A lysine, the first of two side by side in a loop, marked the site on this target, arsenate reductase from a Myxococcales bacterium (the sequence may be a single domain of it). The binder was a helical minibinder of 73 residues. All structures and binding effects described here were predicted, and none was measured.

Target sequence: MTAPIRFIWKKSCDTCRRYKKQLDAWGVEYISREINADPLEASEIDALIGSRPVKPFLNTRNVVYRDRKLSANPPSKADAVALIAEANNLLKRPILIVDGDYVIGNDLPTAQDLLAK

Starting binder: SQQRLREIEAELRELEALHAVFLATRDRIDAFERRFPELGRSREFKRGAKANDAEQERIDNRIYLLRLERRAL

Backbone model:
């Protein structure tokens, strides 16, 4: 049995809603996590990032990214986890996870290719 | 510093309650669009739905900035 496909999204985000509609139209079975209603905790964010680079997970358009000058002062994993736990808007979304392969952000072509495997 | 902390906590309580209201409103918008797709495509409805999403984003960012300020006190 393969691991379930996971989809992390924010329903107030139009891009996330269009992405979700496309997944549903493709008939994809997945477990969704809607982070407005059910925010990610620090331990979940820590596990989500794992040993991967932090930068791809950061929403560079978020006001916190600019306020904390994270471009000039890249956070450690521990700091990034703490910041995202305080404000899930700092997490780039949507995120699709298929058997350990991550599609971060609005990249439906990559998602389609990954799901076709 | 003690007074500022109390101000931050009070504003956070109000913003978190508003966050719940706008989130519930998003659910109602989605349900309405499913039931009445032609009305859901109207410019007036889309404008209102977009305004709700924009307010939710503003509230989330304000909550976060206040949490950061609190942590620095």
């Amino acid at each position: 049995m393969t691991a379930p496909i996971r989809f992390i999204w924010k329903k107030s985000c139009d891009t996330c809603r269009r992405y979700k509609k496309q997944l549903d139209a493709w008939g994809v079975e997945y477990i969704s996590r809607e982070i407005n209603a059910d925010p990610l905790e620090a331990s979940e964010i820590d596990a989500l990032i794992g040993s991967r680079p932090v930068k791809p997970f950061l929403n560079t358009r978020n006001v916190v990214y600019r306020d904390r000058k994270l471009s000039a002062n890249p956070p450690s994993k521990a700091d990034a986890v703490a910041l995202i736990a305080e404000a899930n808007n700092l997490l780039k979304r949507p995120i699709l996870i298929v058997d350990g392969d991550y599609v971060i952000g609005n990249d439906l072509p990559t998602a389609q290719d990954l799901l076709a495997k | 510093s003690q007074q500022r902390l109390r101000e931050i906590e009070a504003e956070l309580r109000e913003l978190e309650a508003l966050h719940a209201v706008f989130l519930a409103t998003r659910d109602r918008i989605d349900a309405f669009e499913r039931r009445f797709p032609e009305l859901g495509r109207s410019r007036e409805f889309k404008r209102g739905a977009k305004a709700n999403d924009a307010e939710q984003e503003r509230i989330d960012n304000r909550i976060y900035l206040l949490r950061l300020e609190r942590r620095a006190l």

At the start, the binder's first helix lay against target Lys11, Arg17, Asn36 and Ala37. Its third helix ran from target Lys10 and Ser12, past Asn62 and Asn89, to Val64, Arg68 and Glu86.

## Trial 1: Arg26 and Asp53

Binder Arg26 went to Glu and Asp53 to Leu. Arg26, in the first helix, had packed on target Lys11 and Arg17 despite the like charge. Asp53, in the third, had touched target Ser12 and formed a salt bridge with Arg17. The predicted outcome was a loss of binding, and the starting design was kept. The variant could not be placed reliably on the target. Leucine cannot form a salt bridge, a possible cause, though either edit could have been responsible.

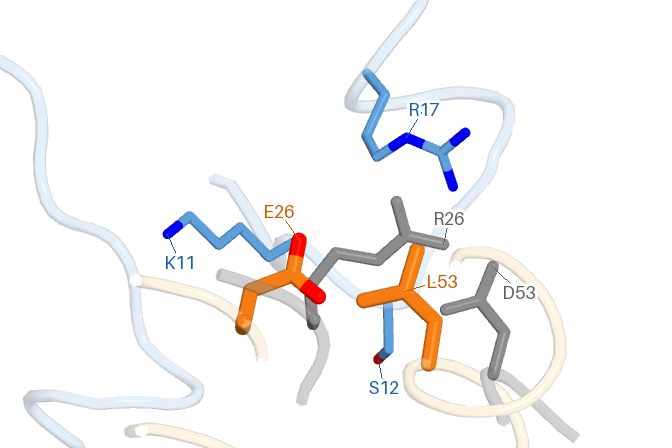
Arg26 to Glu and Asp53 to Leu near target Lys11, Ser12 and Arg17, with old side chains gray, new ones orange and target residues blue. Only one of the repeated predictions is pictured each time, with dashes for its possible hydrogen bonds; some don't hold up in repeat predictions, and the text doesn't count them.

## Trial 2: Asp60

Binder Asp60, which formed a salt bridge from the third helix to target Lys10, went to Glu. The predicted affinity far exceeded that of the starting design, and the edit was carried forward. Glu60 kept the bridge and added a hydrogen bond to target Asn89, while binder Glu57 gave up its own bridge to Lys10. The extra methylene probably let one carboxylate reach both the lysine and the asparagine.

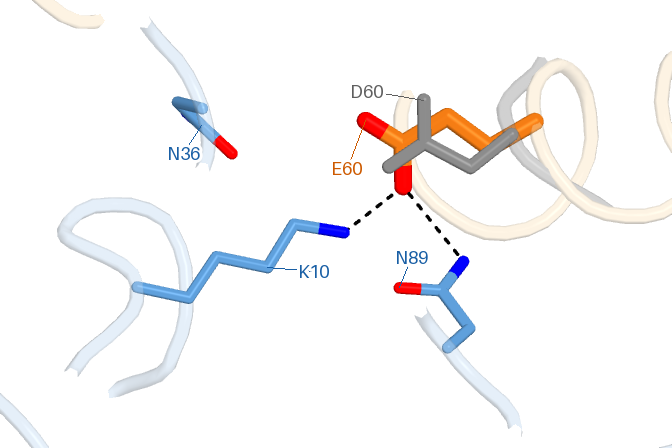
Asp60 to Glu, with target Lys10, Asn36 and Asn89.

## Trial 3: Arg26 and Tyr64

Binder Arg26 went to Tyr and Tyr64 to Phe. Arg26 had rested on target Lys11 and Ser12, and Tyr64, in the third helix, on Ala87 and Asn89. Predicted affinity stood far below that of the best design so far, and both edits were dropped. No dependable binding arrangement emerged. A rigid ring may have been a poor substitute for the flexible arginine, but its effect could not be separated from the loss of the hydroxyl at position 64.

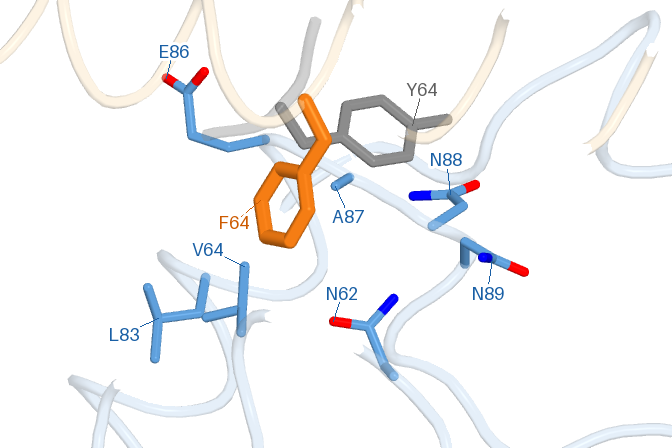
Tyr64 to Phe, with target residues including Val64, Glu86, Ala87 and Asn89.

## Trial 4: Glu38 and Tyr64

Binder Glu38 went to Ala and Tyr64 to Gly. Glu38, in the second helix, had no lasting contact with the target, whereas Tyr64 lay on target Ala87 and Asn89. For predicted binding, the pair was beneficial, and both edits were kept. Ala38 remained clear of the target, and Gly64 only grazed Glu86 and Ala87. Binder Glu60 gained a hydrogen bond to target Asn36, and binder Arg67 settled on Glu86. Removing the ring may have let the helix seat better, although neither edit was tested alone.

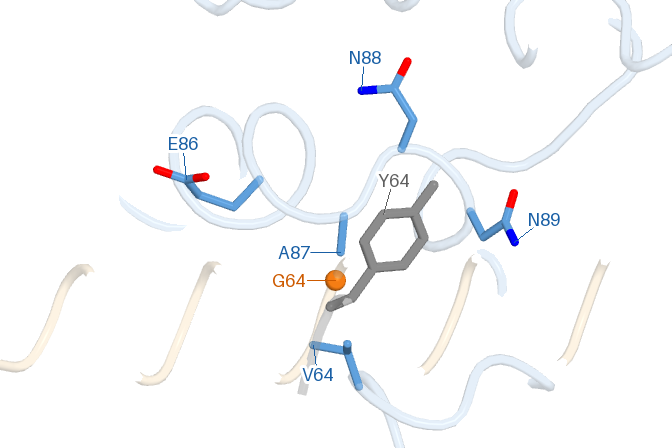
Tyr64 to Gly, with target residues including Glu86, Ala87 and Asn89.

## Trial 5: Arg26 and Gln56

The binder was altered by Arg26 to Lys and Gln56 to Arg. Arg26 had packed on target Lys11 and Arg17, and Gln56, in the third helix, had hydrogen-bonded to Ser12. The modelled grip was greatly loosened, and the pair was discarded. Lys26 lost the packing but remained near the positive Arg17, while Arg56 kept the hydrogen bond and also pressed on Ser12. Lost packing, added positive charge beside a basic loop, or both could have explained the drop.

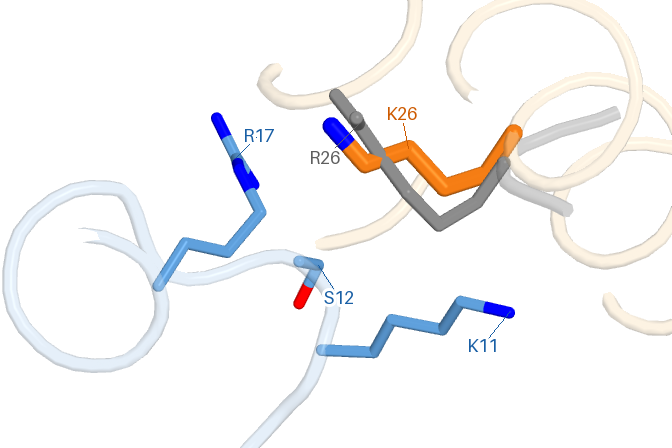
Arg26 to Lys, with target Lys11, Ser12 and Arg17.

## Trial 6: Glu57

Binder Glu57, in the third helix and by now only brushing target Lys10 and Asn89, went to Asp. Computed affinity was similar to that of the best design so far, so Glu57 stayed. Asp57 formed a salt bridge with Lys10 and a hydrogen bond to Asn89, but binder Glu60 lost its bond to that asparagine. The two acids seemed to trade a partner with no net benefit.

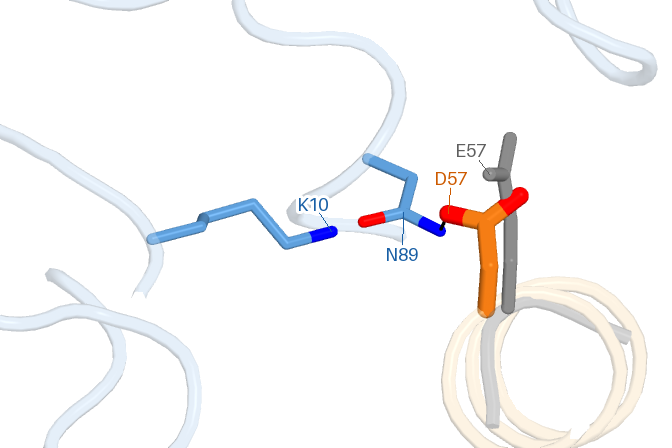
Glu57 to Asp, with target Lys10 and Asn89.

## Trial 7: Asp30

Binder Asp30, in faint contact with target Lys11 and Arg17 from the first helix, went to Ser. The outcome was no real change in predicted binding, and the edit was not kept. Ser30 made no persistent contact. The acid had probably been too peripheral to contribute much.

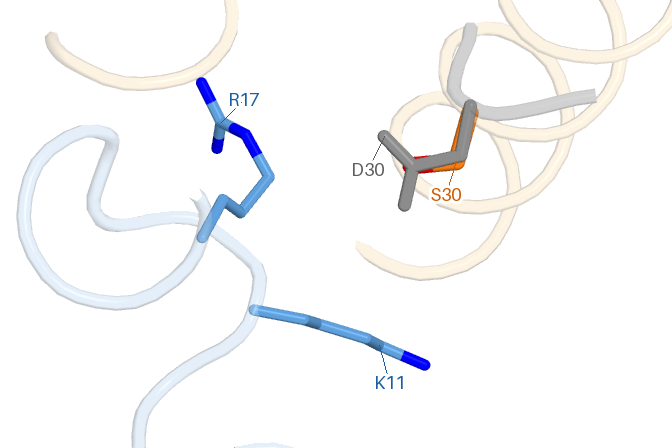
Asp30 to Ser, with target Lys11 and Arg17.

## Trial 8: Asn52

Binder Asn52, a third-helix residue with no regular target contact, went to His. The predicted affinity exceeded that of the best design so far, and His52 was carried forward. The histidine made no regular contact either. Binder Arg26 gained packing on target Ser12, and binder Gln56 lost its hydrogen bond there. These shifts did not clearly explain the gain.

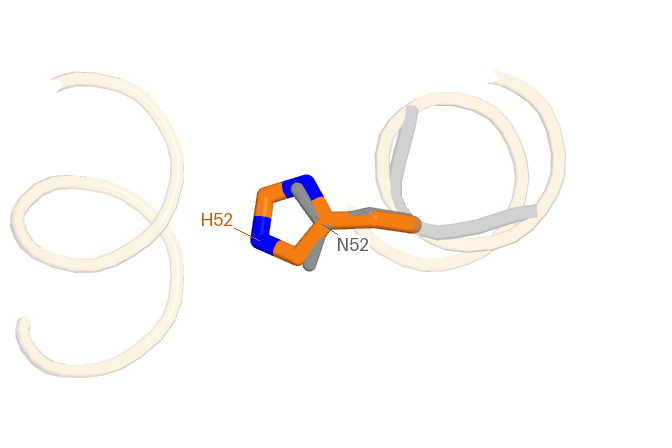
Asn52 to His, with no target residue close enough to be drawn.

## Trial 9: Leu68

Binder Leu68, which packed from the third helix on target Val64, Leu83 and Glu86, went to Met. Modelled affinity stood below that of the best design so far, and leucine was retained. Met68 touched the same residues and also reached target Arg68, so broader contact was not enough. Compact, branched leucine probably fitted this largely hydrophobic patch better than a longer, more flexible chain.

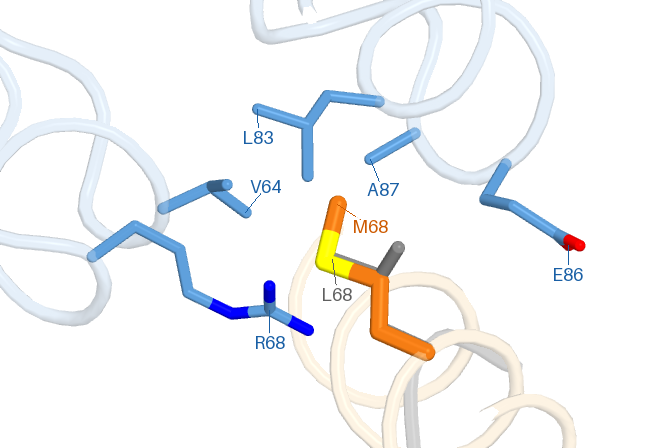
Leu68 to Met, with target Val64, Arg68, Leu83, Glu86 and Ala87.

## Trial 10: Arg26 and Arg67

Binder Arg26 went to Lys and Arg67 to Tyr. Arg26 had lain on target Lys11 and Ser12, and Arg67, in the third helix, on Glu86. For predicted binding, the pair was highly detrimental, and it was dropped. The variant found no convincing position on the target. Lys26 had now appeared in two large losses, suggesting that positive charge could not replace arginine's reach and flat guanidinium group, but Tyr67 may also have contributed.

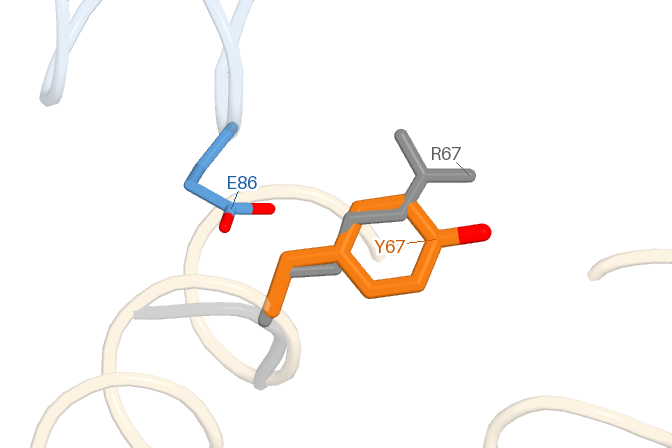
Arg67 to Tyr, laid onto the earlier design's pose, with target Glu86.

## Trial 11: Asn61

The binder was altered by Asn61 to Val in the third helix. The asparagine had hydrogen-bonded to target Asn62 and Asn89 and touched Val63. The predicted grip was kept about as it was, and Asn61 stayed. Val61 simply packed on Asn89, and binder Glu60 lost its bond to that residue. Binder Arg67, however, gained a salt bridge with target Glu86 and hydrogen bonds to the backbone of Ala85 and Glu86, which may have compensated.

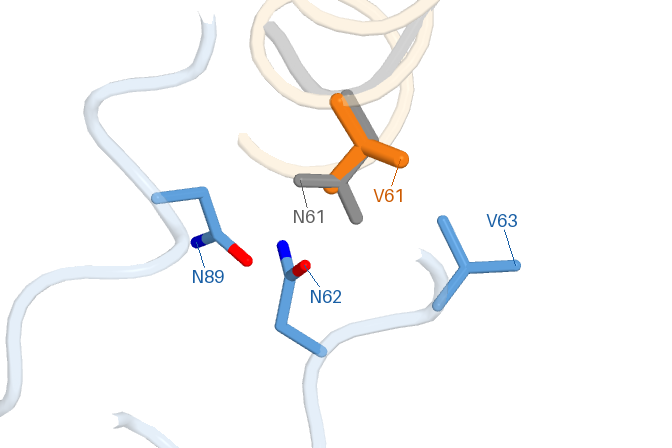
Asn61 to Val, with target Asn62, Val63 and Asn89.

## Trial 12: Glu16

Binder Glu16, in the first helix and without steady target contact, went to Gln. Predicted affinity was similar to that of the best design so far, and the edit was left behind. Gln16 also stayed off the target, although binder Arg67 gained a salt bridge with target Glu86. A charge this far from the interface apparently mattered little.

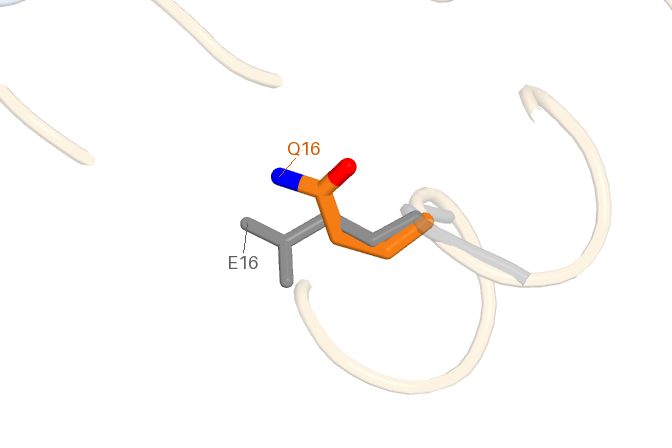
Glu16 to Gln, with no target residue near enough to be drawn.

## Trial 13: Glu57

Binder Glu57, then in only glancing contact with target Asn89, went to Lys. The predicted outcome was a large loss of binding, and the acid was retained. No trustworthy model of the complex was obtained. Lysine would have put positive charge near target Lys10 and Arg93, both salt-bridge partners of Glu57 in the starting design. Since Asp had been tolerated, charge seemed to matter here even with little direct contact.

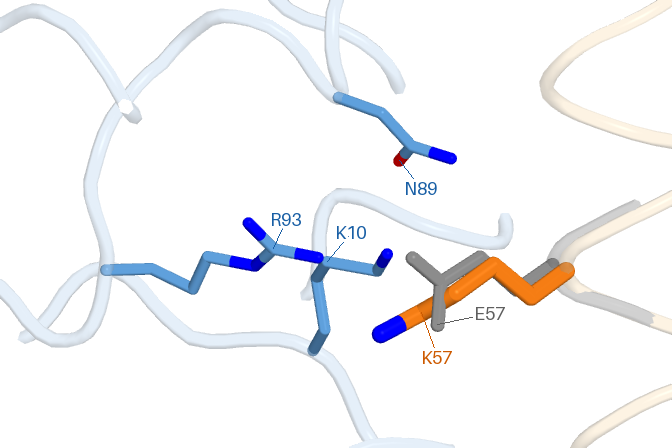
Glu57 to Lys, laid onto the earlier design's pose, with target Lys10, Asn89 and Arg93.

## Trial 14: Leu23 and Leu68

Binder Leu23 went to Tyr and Leu68 to Arg. Leu23, in the first helix, had packed on target Asn36 and Ala37, and Leu68 on Val64, Leu83 and Glu86. The computed affinity trailed far behind that of the best design so far, and neither edit was kept. Tyr23 left Ala37, packed on Lys11, Glu34 and Asn36, and hydrogen-bonded to Glu34. Binder Arg68 still touched Glu86 but lost Val64 and Leu83 and sat near the target's own Arg68. Lost hydrophobic packing and charge repulsion were plausible causes, though the bulky tyrosine could also have interfered.

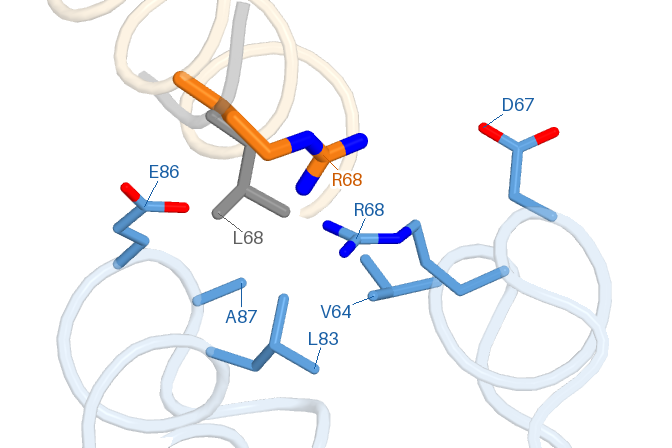
Leu68 to Arg, with target residues including Val64, Arg68, Leu83 and Glu86.

## Trial 15: Arg67

Binder Arg67, which leaned on target Glu86, went to Gln. Predicted affinity stood level with that of the best design so far, so arginine remained. Gln67 also packed on Glu86 and hydrogen-bonded to its backbone. A long polar side chain appeared sufficient, with or without a charge.

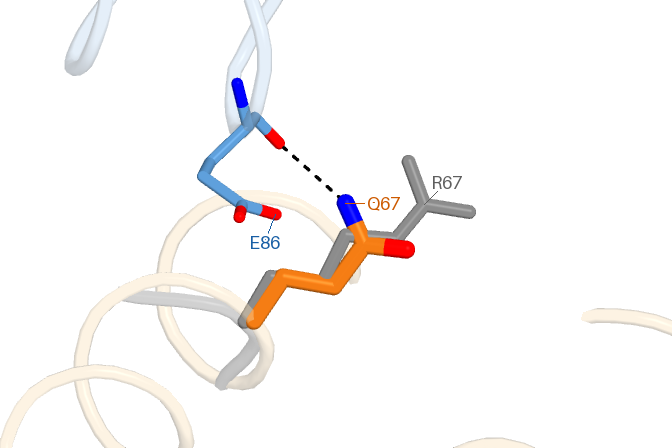
Arg67 to Gln, with target Glu86.

## Trial 16: Glu57 and Glu60

Binder Glu57 went to Gln and Glu60 to Ile. Glu57 had just brushed target Asn89, while Glu60 had formed a salt bridge with Lys10 and hydrogen bonds to Asn36 and Asn89. For modelled binding, the pair was strongly detrimental, and it was discarded. How the variant would sit on the target remained uncertain. Both negative charges near Lys10 were gone, and isoleucine offered no hydrogen bonds, which probably dismantled this polar network. The share of each edit was unknown.

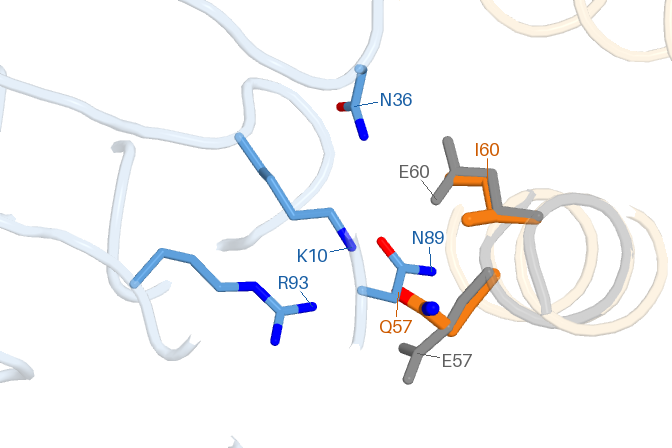
Glu57 to Gln and Glu60 to Ile, laid onto the earlier design's pose, with target Lys10, Asn36, Asn89 and Arg93.

## Trial 17: Arg26 and Leu68

The binder was altered by Arg26 to Gln and Leu68 to Ala. Arg26 had covered target Lys11 and Ser12, and Leu68 had covered Val64, Leu83 and Glu86. The predicted grip was much loosened, and both edits were dropped. Gln26 touched only Lys11, and Ala68 only target Arg68. Binder Leu23 also lost contact with target Ala37. The shorter side chains probably weakened packing at both ends of the interface.

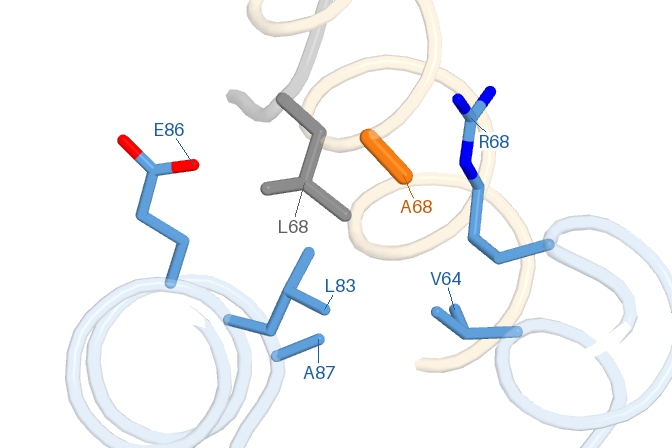
Leu68 to Ala, with target Val64, Arg68, Leu83, Glu86 and Ala87.

## Trial 18: Asp27

Binder Asp27, salt-bridged from the first helix to target Lys11, went to Asn. Expected affinity was similar to that of the best design so far, and Asp27 stayed. Asn27 hydrogen-bonded to Lys11, and binder Asp30 gained packing on the same lysine. Together these apparently made up for the salt bridge.

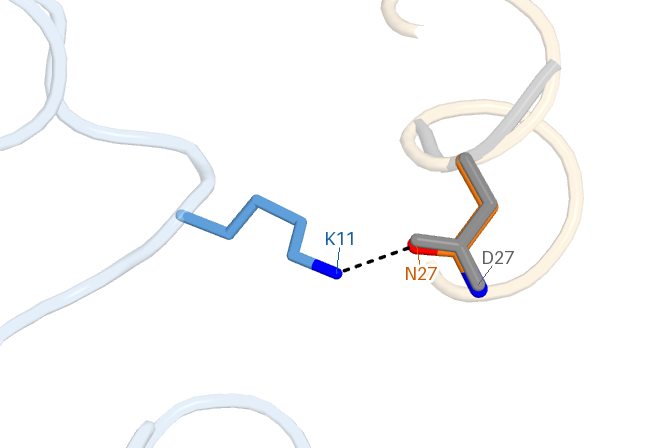
Asp27 to Asn, with target Lys11.

## What the predictions favored

The best design overall came from trial 8 and combined Glu38 to Ala, Asn52 to His, Asp60 to Glu and Tyr64 to Gly. Its interface was modelled with confidence, and its predicted binding was far stronger than that of the starting design.

Final binder: SQQRLREIEAELRELEALHAVFLATRDRIDAFERRFPALGRSREFKRGAKAHDAEQERIENRIGLLRLERRAL

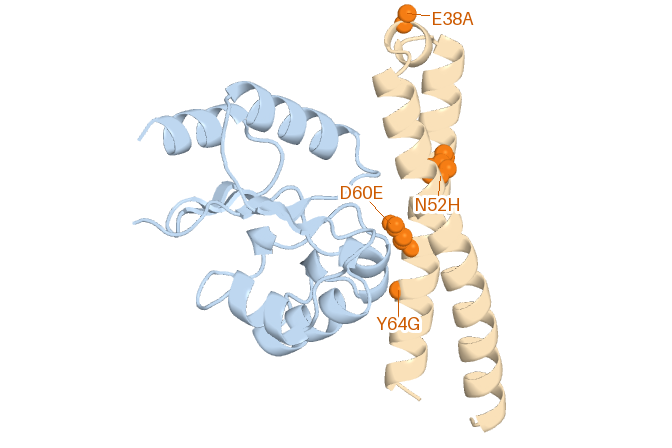
The final complex, with the target pale blue, the binder pale orange and the side chains that differ from the start as orange spheres.

The predictions most clearly favored glutamate at binder position 60, long enough to link target Lys10 with Asn36 and Asn89, and either acid at position 57. At position 68 they favored leucine against target Val64 and Leu83. Arg26 appeared worth keeping on target Lys11 and Ser12, although every replacement came with a second edit. Binder Leu23 on target Asn36 and Ala37, Asp53 on Arg17 and Arg71 on Glu86 also carried the interface, but none was tested alone.

Binder position 64 needed no aromatic ring, with glycine favored in combination with Ala38, and the benefit of His52 remained unexplained. Positions 27 and 67 accepted neutral polar side chains, position 61 accepted valine, and positions 16 and 30 could lose their charge. The predictions argued against positive charge at position 57, stripping both acids from beside target Lys10, and replacing Leu68 with a longer, charged or much smaller side chain.